# Designing a minibinder for a Ktedonobacter response regulator

The target is a response regulator receiver protein from Ktedonobacter.

Target sequence: MPNVYGPEDLTKQSRKTILVVEDDIHVGYFLAQALKEEVSYKVIFATDGLQALRMIRTVLPDLILLDYHLPHMDGFELIDHLRASTESEHIPVILISGNLPERLPKRKNVMYLKKPFELDALLQHVTDLLERSTPA

Starting binder: NEEEKKERLEKLLDYLYKIKDRVVLLIRKKNKAKGKKEKEKYKKKAGNLLLTLEAGLEFIEKRAKEVPGVDKNKIELLKKELERLKEEAKKQ

Predicted complex (target, then binder):
């Protein structure tokens, strides 16, 4: 039986993965669905920073959308964990918050996005950051 | 196809309605809270969700103009609820 199916399966190897970290499950589902519909990325979802770190050990995302206010571990703590590992230190992060401090510490490969934001602008930032990735 | 686009937008709208329900619950908790710290906690949480709900509604409304058959009455009802909830969240 022939099991060679579609060149589309081969092109999925270039498909980027976005991790959404958001403690409100319906906000997370909304963002994941919006990303899938508009930009054809693979999206995975975590509800807290510890779950996010566990998932990253299994699947390295190409970009992380991260709410600042997470249970147990805030967004900066999560970013610091990511930067401490050579496997994840390069992953771009968009940090989303309604309450960004006036003084934001500089962190490598982190974009800060204040609420309220236009969701179309968020989608464009995602595309821009993922297109900056050097082809392997 | 157009029918798949409609279904996706309606699913997104359903998620926004669930976020709205959570805002209602947070405002109820704010109104029943006895300490100022607890009231401010729920008020802040509701406010943050309201910002997300507003962004999501703008996103859906823009797309709904281009997709036939999307229930625009359901969108308008949620917009009215958003404005009401913004006022309720400000109350002490």
């Amino acid at each position: 039986m022939p099991n060679v199916y579609g060149p589309e399966d081969l092109t999925k190897q270039s498909r980027k993965t976005i991790l959404v970290v958001e403690d409100d499950i319906h906000v997370g589902y909304f963002l994941a669905q919006a990303l899938k519909e508009e930009v054809s990325y693979k999206v995975i979802f975590a509800t807290d920073g510890l779950q996010a770190l566990r998932m990253i050990r299994t699947v390295l995302p190409d970009l992380i959308l991260l709410d600042y206010h997470l249970p147990h571990m805030d967004g900066f703590e999560l970013i610091d964990h990511l930067r401490a590992s050579t496997e994840s230190e390069h992953i771009p992060v968009i940090l989303i918050s309604g309450n960004l401090p006036e003084r934001l510490p500089k962190r490598k490969n982190v974009m800060y996005l204040k609420k309220p934001f236009e969701l179309d602008a968020l989608l464009q930032h995602v595309t821009d950051l993922l297109e900056r990735s050097t082809p392997a | 196809n157009e029918e798949e686009k409609k279904e996706r937008l309606e699913k997104l709208l359903d998620y926004l309605y669930k976020i709205k329900d959570r805002v209602v619950l947070l405002i109820r908790k704010k109104n029943k809270a006895k300490g100022k710290k607890e009231k401010e906690k729920y008020k802040k949480k509701a406010g943050n969700l309201l910002l997300t709900l507003e962004a999501g509604l703008e996103f859906i409304e823009k797309r709904a103009k281009e997709v036939p058959g999307v229930d625009k009455n359901k969108i308008e009802l949620l917009k009215k609820e958003l404005e009401r909830l913004k006022e309720e969240a400000k109350k002490q």

All structures and outcomes here are computed predictions; none is measured.

## Trial 1: Leu12Phe+Phe59Leu

In the starting binder, our baseline, Leu12 (helix 1) contacts target Phe30, Gln33 and Ala34. Phe59 (helix 2) contacts target Ala34, Glu38, Leu119, Asp120 and Leu123. Would these replacements make the complex more or less stable?

Prediction: Much less stable, with no reliable binding pose. Phenylalanine may crowd position 12, or leucine may underfill position 59.

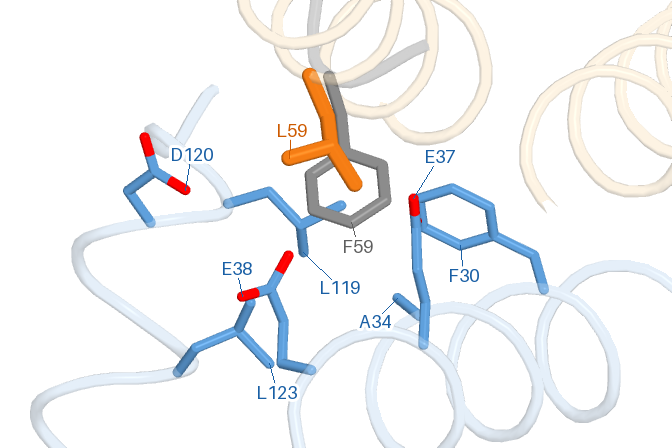
Phe59Leu near target Ala34, Leu119 and Leu123, with the old side chain gray, the new orange and target residues blue. The close-ups each come from a single predicted structure, whose polar contacts are dashed; the text counts only contacts that most of the models share.

## Trial 2: Tyr15Val+Lys44Tyr

Binder Tyr15 (helix 1) rests against target Tyr29, Phe30 and Gln33, while Lys44 (helix 2) grazes target Asn99. How do these replacements affect predicted binding?

Prediction: Unfavourably. Val15 trades Gln33 for His26, and Tyr44 hydrogen-bonds to target His69, but binder Leu12 loses Ala34. Valine's low helix propensity may outweigh the gains.

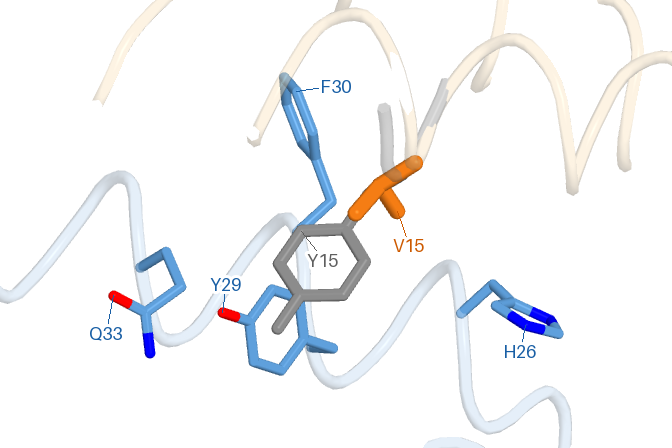
Tyr15Val beside target His26, Tyr29, Phe30 and Gln33.

## Trial 3: Tyr15Leu+Lys18Ile

Binder Tyr15 covers target Tyr29, Phe30 and Gln33, and nearby Lys18 touches target His26. Does predicted binding go down with these replacements?

Prediction: No, it holds roughly steady, and the baseline stays. Both new residues keep the same partners, suggesting that aliphatic side chains suffice here.

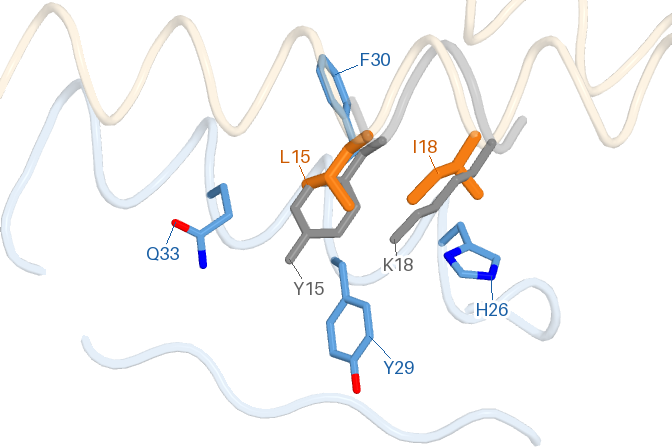
Tyr15Leu+Lys18Ile beside target His26, Tyr29, Phe30 and Gln33.

## Trial 4: Leu12Ala+Arg63Tyr

Binder Leu12 lies against target Phe30, Gln33 and Ala34. Arg63 (helix 2) forms salt bridges with target Glu38 and Asp120. Is this variant expected to bind more tightly than the baseline?

Prediction: No, far more weakly, and its placement is uncertain. Alanine offers less hydrophobic surface and tyrosine lacks the positive charge; either could be responsible.

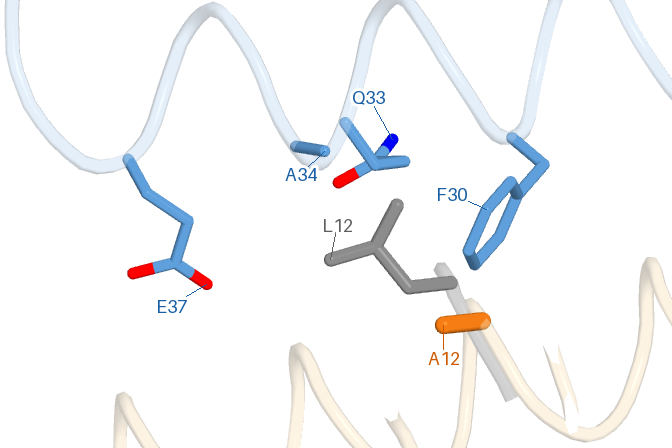
Leu12Ala near target Phe30, Gln33 and Ala34.

## Trial 5: Leu50Asn+Thr52Ser

On binder helix 2, Leu50 has no consistent target partner, and Thr52 touches target Val27. Is this variant a predicted improvement or regression?

Prediction: An improvement, and the new baseline. Ser52 keeps Val27 and hydrogen-bonds to target Lys115, while Asn50 makes no lasting contact. Binder Phe59 gains Phe30, though Leu12 loses Ala34. The added hydrogen bond plausibly helps, but neither replacement is tested alone.

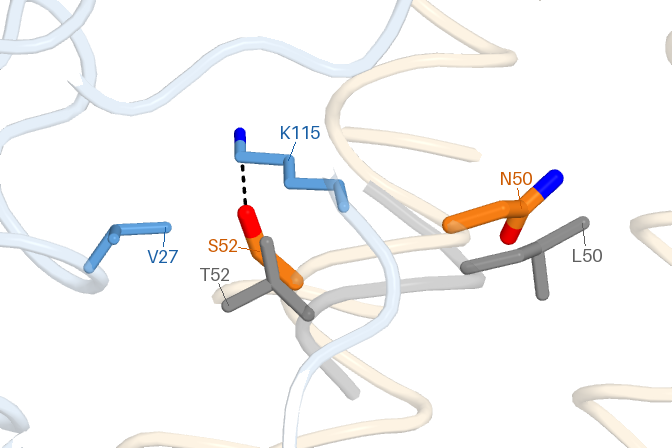
Leu50Asn+Thr52Ser with target Val27 and Lys115.

## Trial 6: Leu16Phe+Ile60Trp

Binder Leu16 (helix 1) and Ile60 (helix 2) both press against target Phe30. Do these replacements weaken predicted binding?

Prediction: Yes, greatly, and no convincing complex emerges. Two larger aromatic side chains may overfill the space around Phe30.

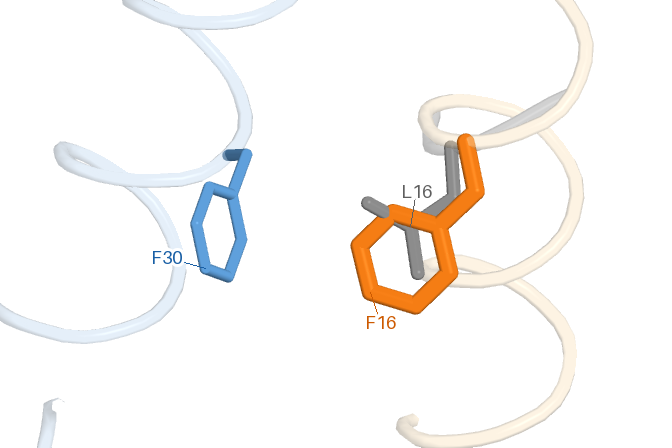
Leu16Phe beside target Phe30.

## Trial 7: Tyr15Arg+Ile19Glu

On binder helix 1, Tyr15 now contacts target Tyr29 and Phe30, and Ile19 contacts target His26 and Val27. Would the modelled complex gain or lose stability?

Prediction: It loses a great deal, and the pose is unresolved. Charges may suit this largely nonpolar patch poorly, and target Asp24 could repel Glu19.

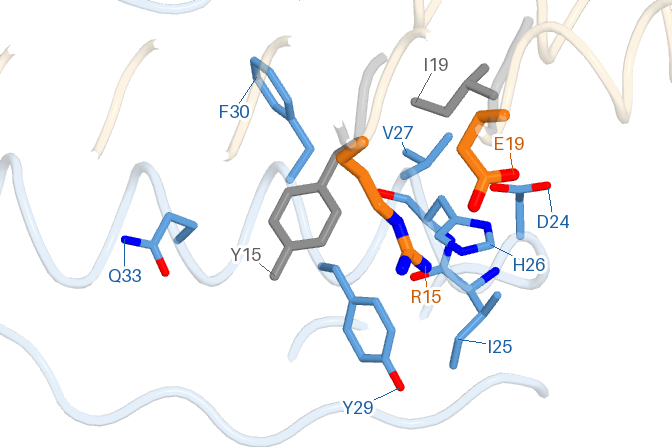
Tyr15Arg+Ile19Glu, overlaid on the baseline pose, near target Asp24, His26, Val27, Tyr29 and Phe30.

## Trial 8: Ile19Val+Phe59Gln

Binder Ile19 touches target His26 and Val27, while Phe59 reaches from target Phe30 and Ala34 to Leu119 and Leu123. What is the expected effect on binding?

Prediction: Strongly unfavourable, with no dependable pose. Polar glutamine probably cannot replace the ring's broad hydrophobic contact, although Val19 may contribute.

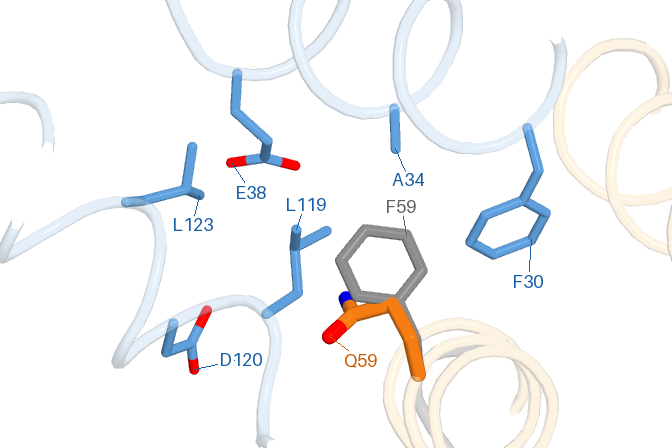
Phe59Gln among target Phe30, Ala34, Leu119 and Leu123.

## Trial 9: Leu49Phe+Phe59Trp

Binder Leu49 (helix 2) leans on target Asp24 in a loop, and Phe59 sits between target helices. With both enlarged, does predicted binding go down?

Prediction: Yes, steeply, and the binder finds no clear placement. Position 59 may need phenylalanine's particular shape, or Phe49 may crowd the loop.

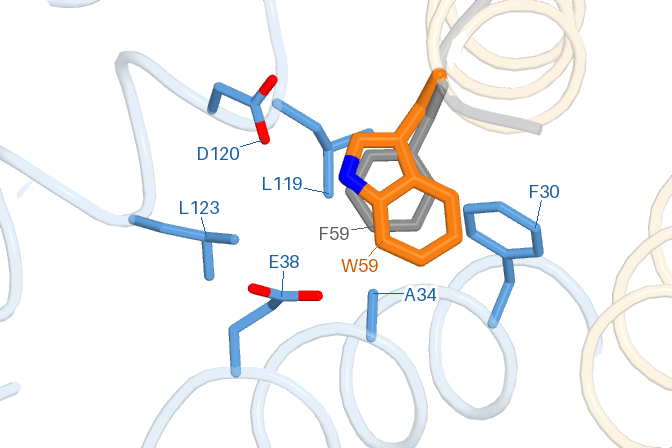
Phe59Trp among target Phe30, Ala34, Leu119 and Leu123.

## Trial 10: Leu49Ile+Arg63Leu

Binder Leu49 touches target Asp24, and Arg63 pairs with target Glu38 and Asp120. Is the variant modelled to bind more tightly?

Prediction: No, much more weakly. Ile49 keeps Asp24, but Leu63 has no steady partner. Binder Phe59 and Ile60 also lose Phe30. The missing salt bridges are a likely cause, even though binder Arg8 gains one with Glu38.

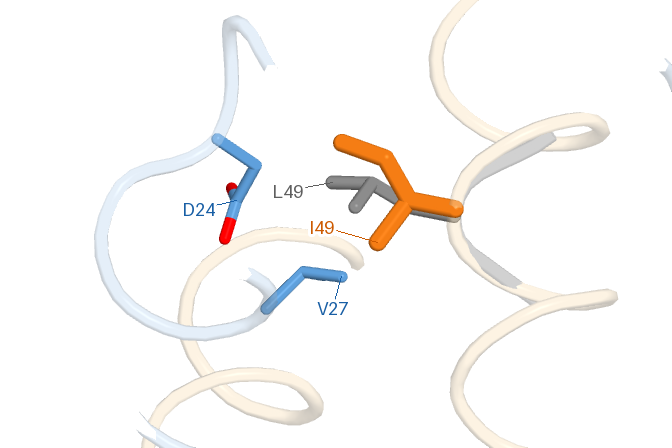
Leu49Ile near target Asp24 and Val27.

## Trial 11: Leu49Ile+Lys62Leu

Binder Leu49 contacts target Asp24, while Lys62 (helix 2) forms salt bridges with target Glu118 and Asp120. Does predicted binding improve or regress?

Prediction: It regresses sharply. Ile49 retains Asp24, Leu62 only brushes Asp120, and binder Phe59 loses Phe30. This acidic patch probably needs positive partners, but Leu49Ile, shared with the previous trial, could also explain both results.

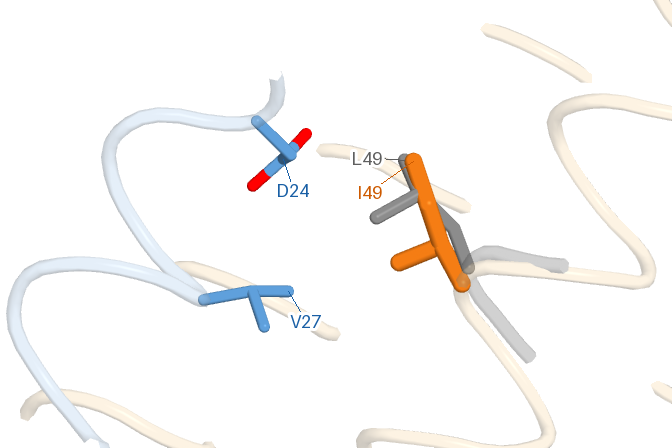
Leu49Ile with target Asp24 and Val27.

## Trial 12: Ile19Leu+Arg22Glu+Lys44Arg

Binder Ile19 contacts target His26 and Val27. Arg22 (helix 1) now just grazes target Asp24, as Lys44 does His69 and Asn99. Do these replacements weaken predicted binding?

Prediction: Yes, considerably. Leu19 keeps only Val27, Arg44 makes no stable contact, and Glu22 touches His26 but lies close to Asp24. Repulsion between those two acids is a plausible cause.

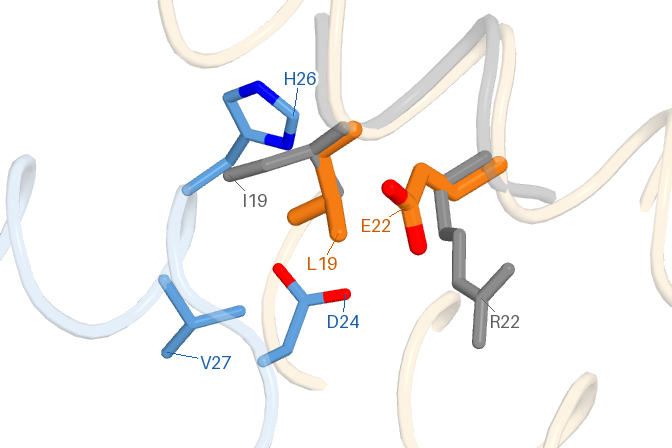
Ile19Leu+Arg22Glu beside target Asp24, His26 and Val27.

## Trial 13: Tyr15Leu+Ile19Ser

Binder Tyr15 lies against target Tyr29 and Phe30, and Ile19 against target His26 and Val27. Would the complex be more or less stable?

Prediction: More stable, so this becomes the baseline. Leu15 keeps both partners and adds His26, while Ser19 gives up its packing for a hydrogen bond to target Asp24. Leucine's near-neutral showing in trial 3 hints that serine helps, though the two may cooperate.

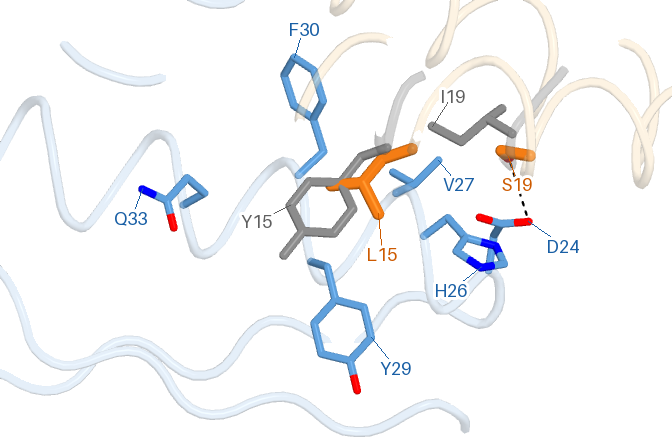
Tyr15Leu+Ile19Ser near target Asp24, His26, Tyr29 and Phe30.

## Trial 14: Leu51Val+Ala55Arg

On binder helix 2, Leu51 touches target Lys115 and Ala55 touches target Phe117, both in a loop. How is binding expected to respond?

Prediction: Very unfavourably. Val51 shifts to target Pro116 and Arg55 keeps Phe117, but binder Ser52 loses its hydrogen bond and Leu15 loses His26. Arginine's bulk may unseat the binder.

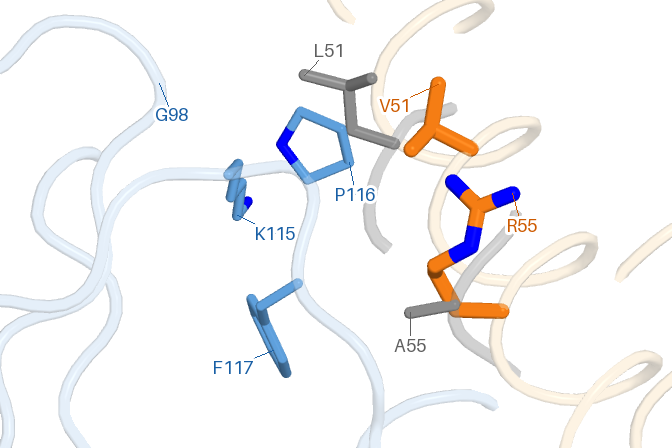
Leu51Val+Ala55Arg beside target Lys115, Pro116 and Phe117.

## Trial 15: Leu12Phe+Ala55Asp

Binder Leu12 contacts target Phe30 and Gln33, and Ala55 faces target Phe117. Does predicted binding go down with these replacements?

Prediction: Yes, heavily, leaving no trustworthy pose. Phe12 may be too bulky, as suspected in trial 1, or burying aspartate against Phe117 may be costly.

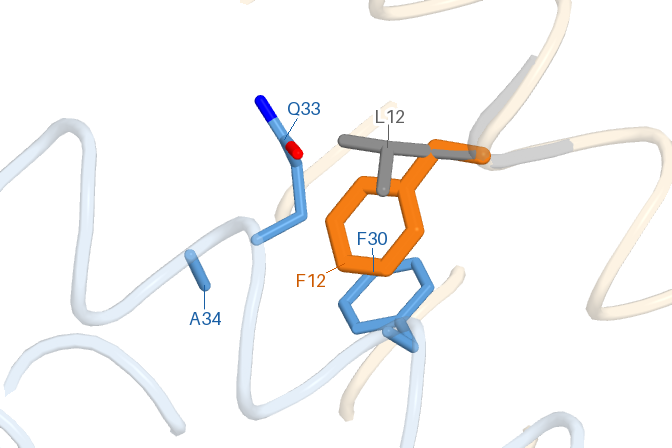
Leu12Phe, overlaid on the baseline pose, near target Phe30, Gln33 and Ala34.

## Trial 16: Lys44Glu+Glu54Val+Gly56Leu

On binder helix 2, Lys44 skims target His69 and Asn99, Glu54 has no regular partner, and Gly56 lightly touches target Phe30. Is this variant expected to bind more tightly?

Prediction: Yes, and it becomes the baseline. Leu56 nestles against target Val27, Phe30 and Leu119, and Glu44 rests on His69. Val54 makes no steady contact, and binder Phe59 loses Ala34. Leucine probably fills a hydrophobic gap and steadies the helix, though its contribution is not isolated.

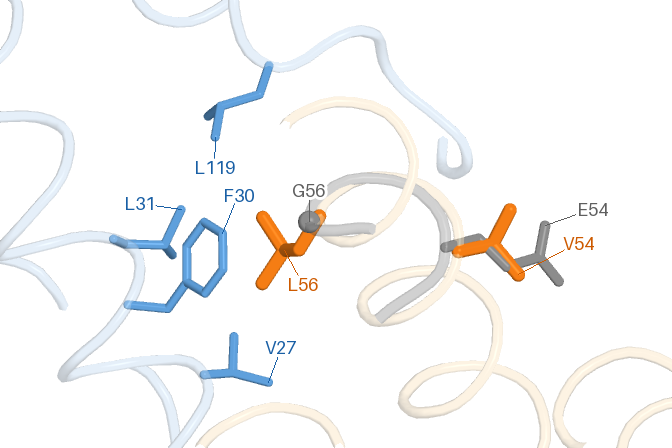
Glu54Val+Gly56Leu with target Val27, Phe30, Leu31 and Leu119.

## The final design

The best design combines trials 5, 13 and 16. It has a confidently modelled interface and far better predicted binding than the start.

Final binder: NEEEKKERLEKLLDLLYKSKDRVVLLIRKKNKAKGKKEKEKYKEKAGNLNLSLVALLEFIEKRAKEVPGVDKNKIELLKKELERLKEEAKKQ

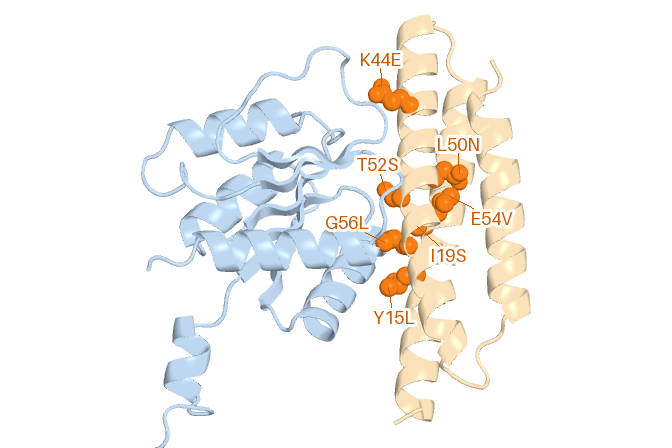
The final complex, with the target pale blue, the binder pale orange and side chains that differ from the start as orange spheres.

## What the target wants

The predictions favor a closely fitted hydrophobic core around target Phe30, made of binder Leu12, Leu15, Leu16, Leu56, Phe59 and Ile60, with small Ala55 against target Phe117.

At the edges, they favor serines at binder positions 19 and 52, hydrogen-bonding to target Asp24 and Lys115, with Leu49 and Leu51 against the same loops. Positive binder side chains suit the target's acids: Arg8 with Glu37, Arg22 with Asp24, Lys62 with Glu118, and Arg63 with Glu38 and Asp120.

They disfavor replacing binder Phe59, resizing Leu12, adding aromatic bulk at 16 and 60, charging position 55, placing acids near target Asp24, and removing the charges at 62 or 63. Because every trial combines replacements, these preferences for individual positions remain inferences.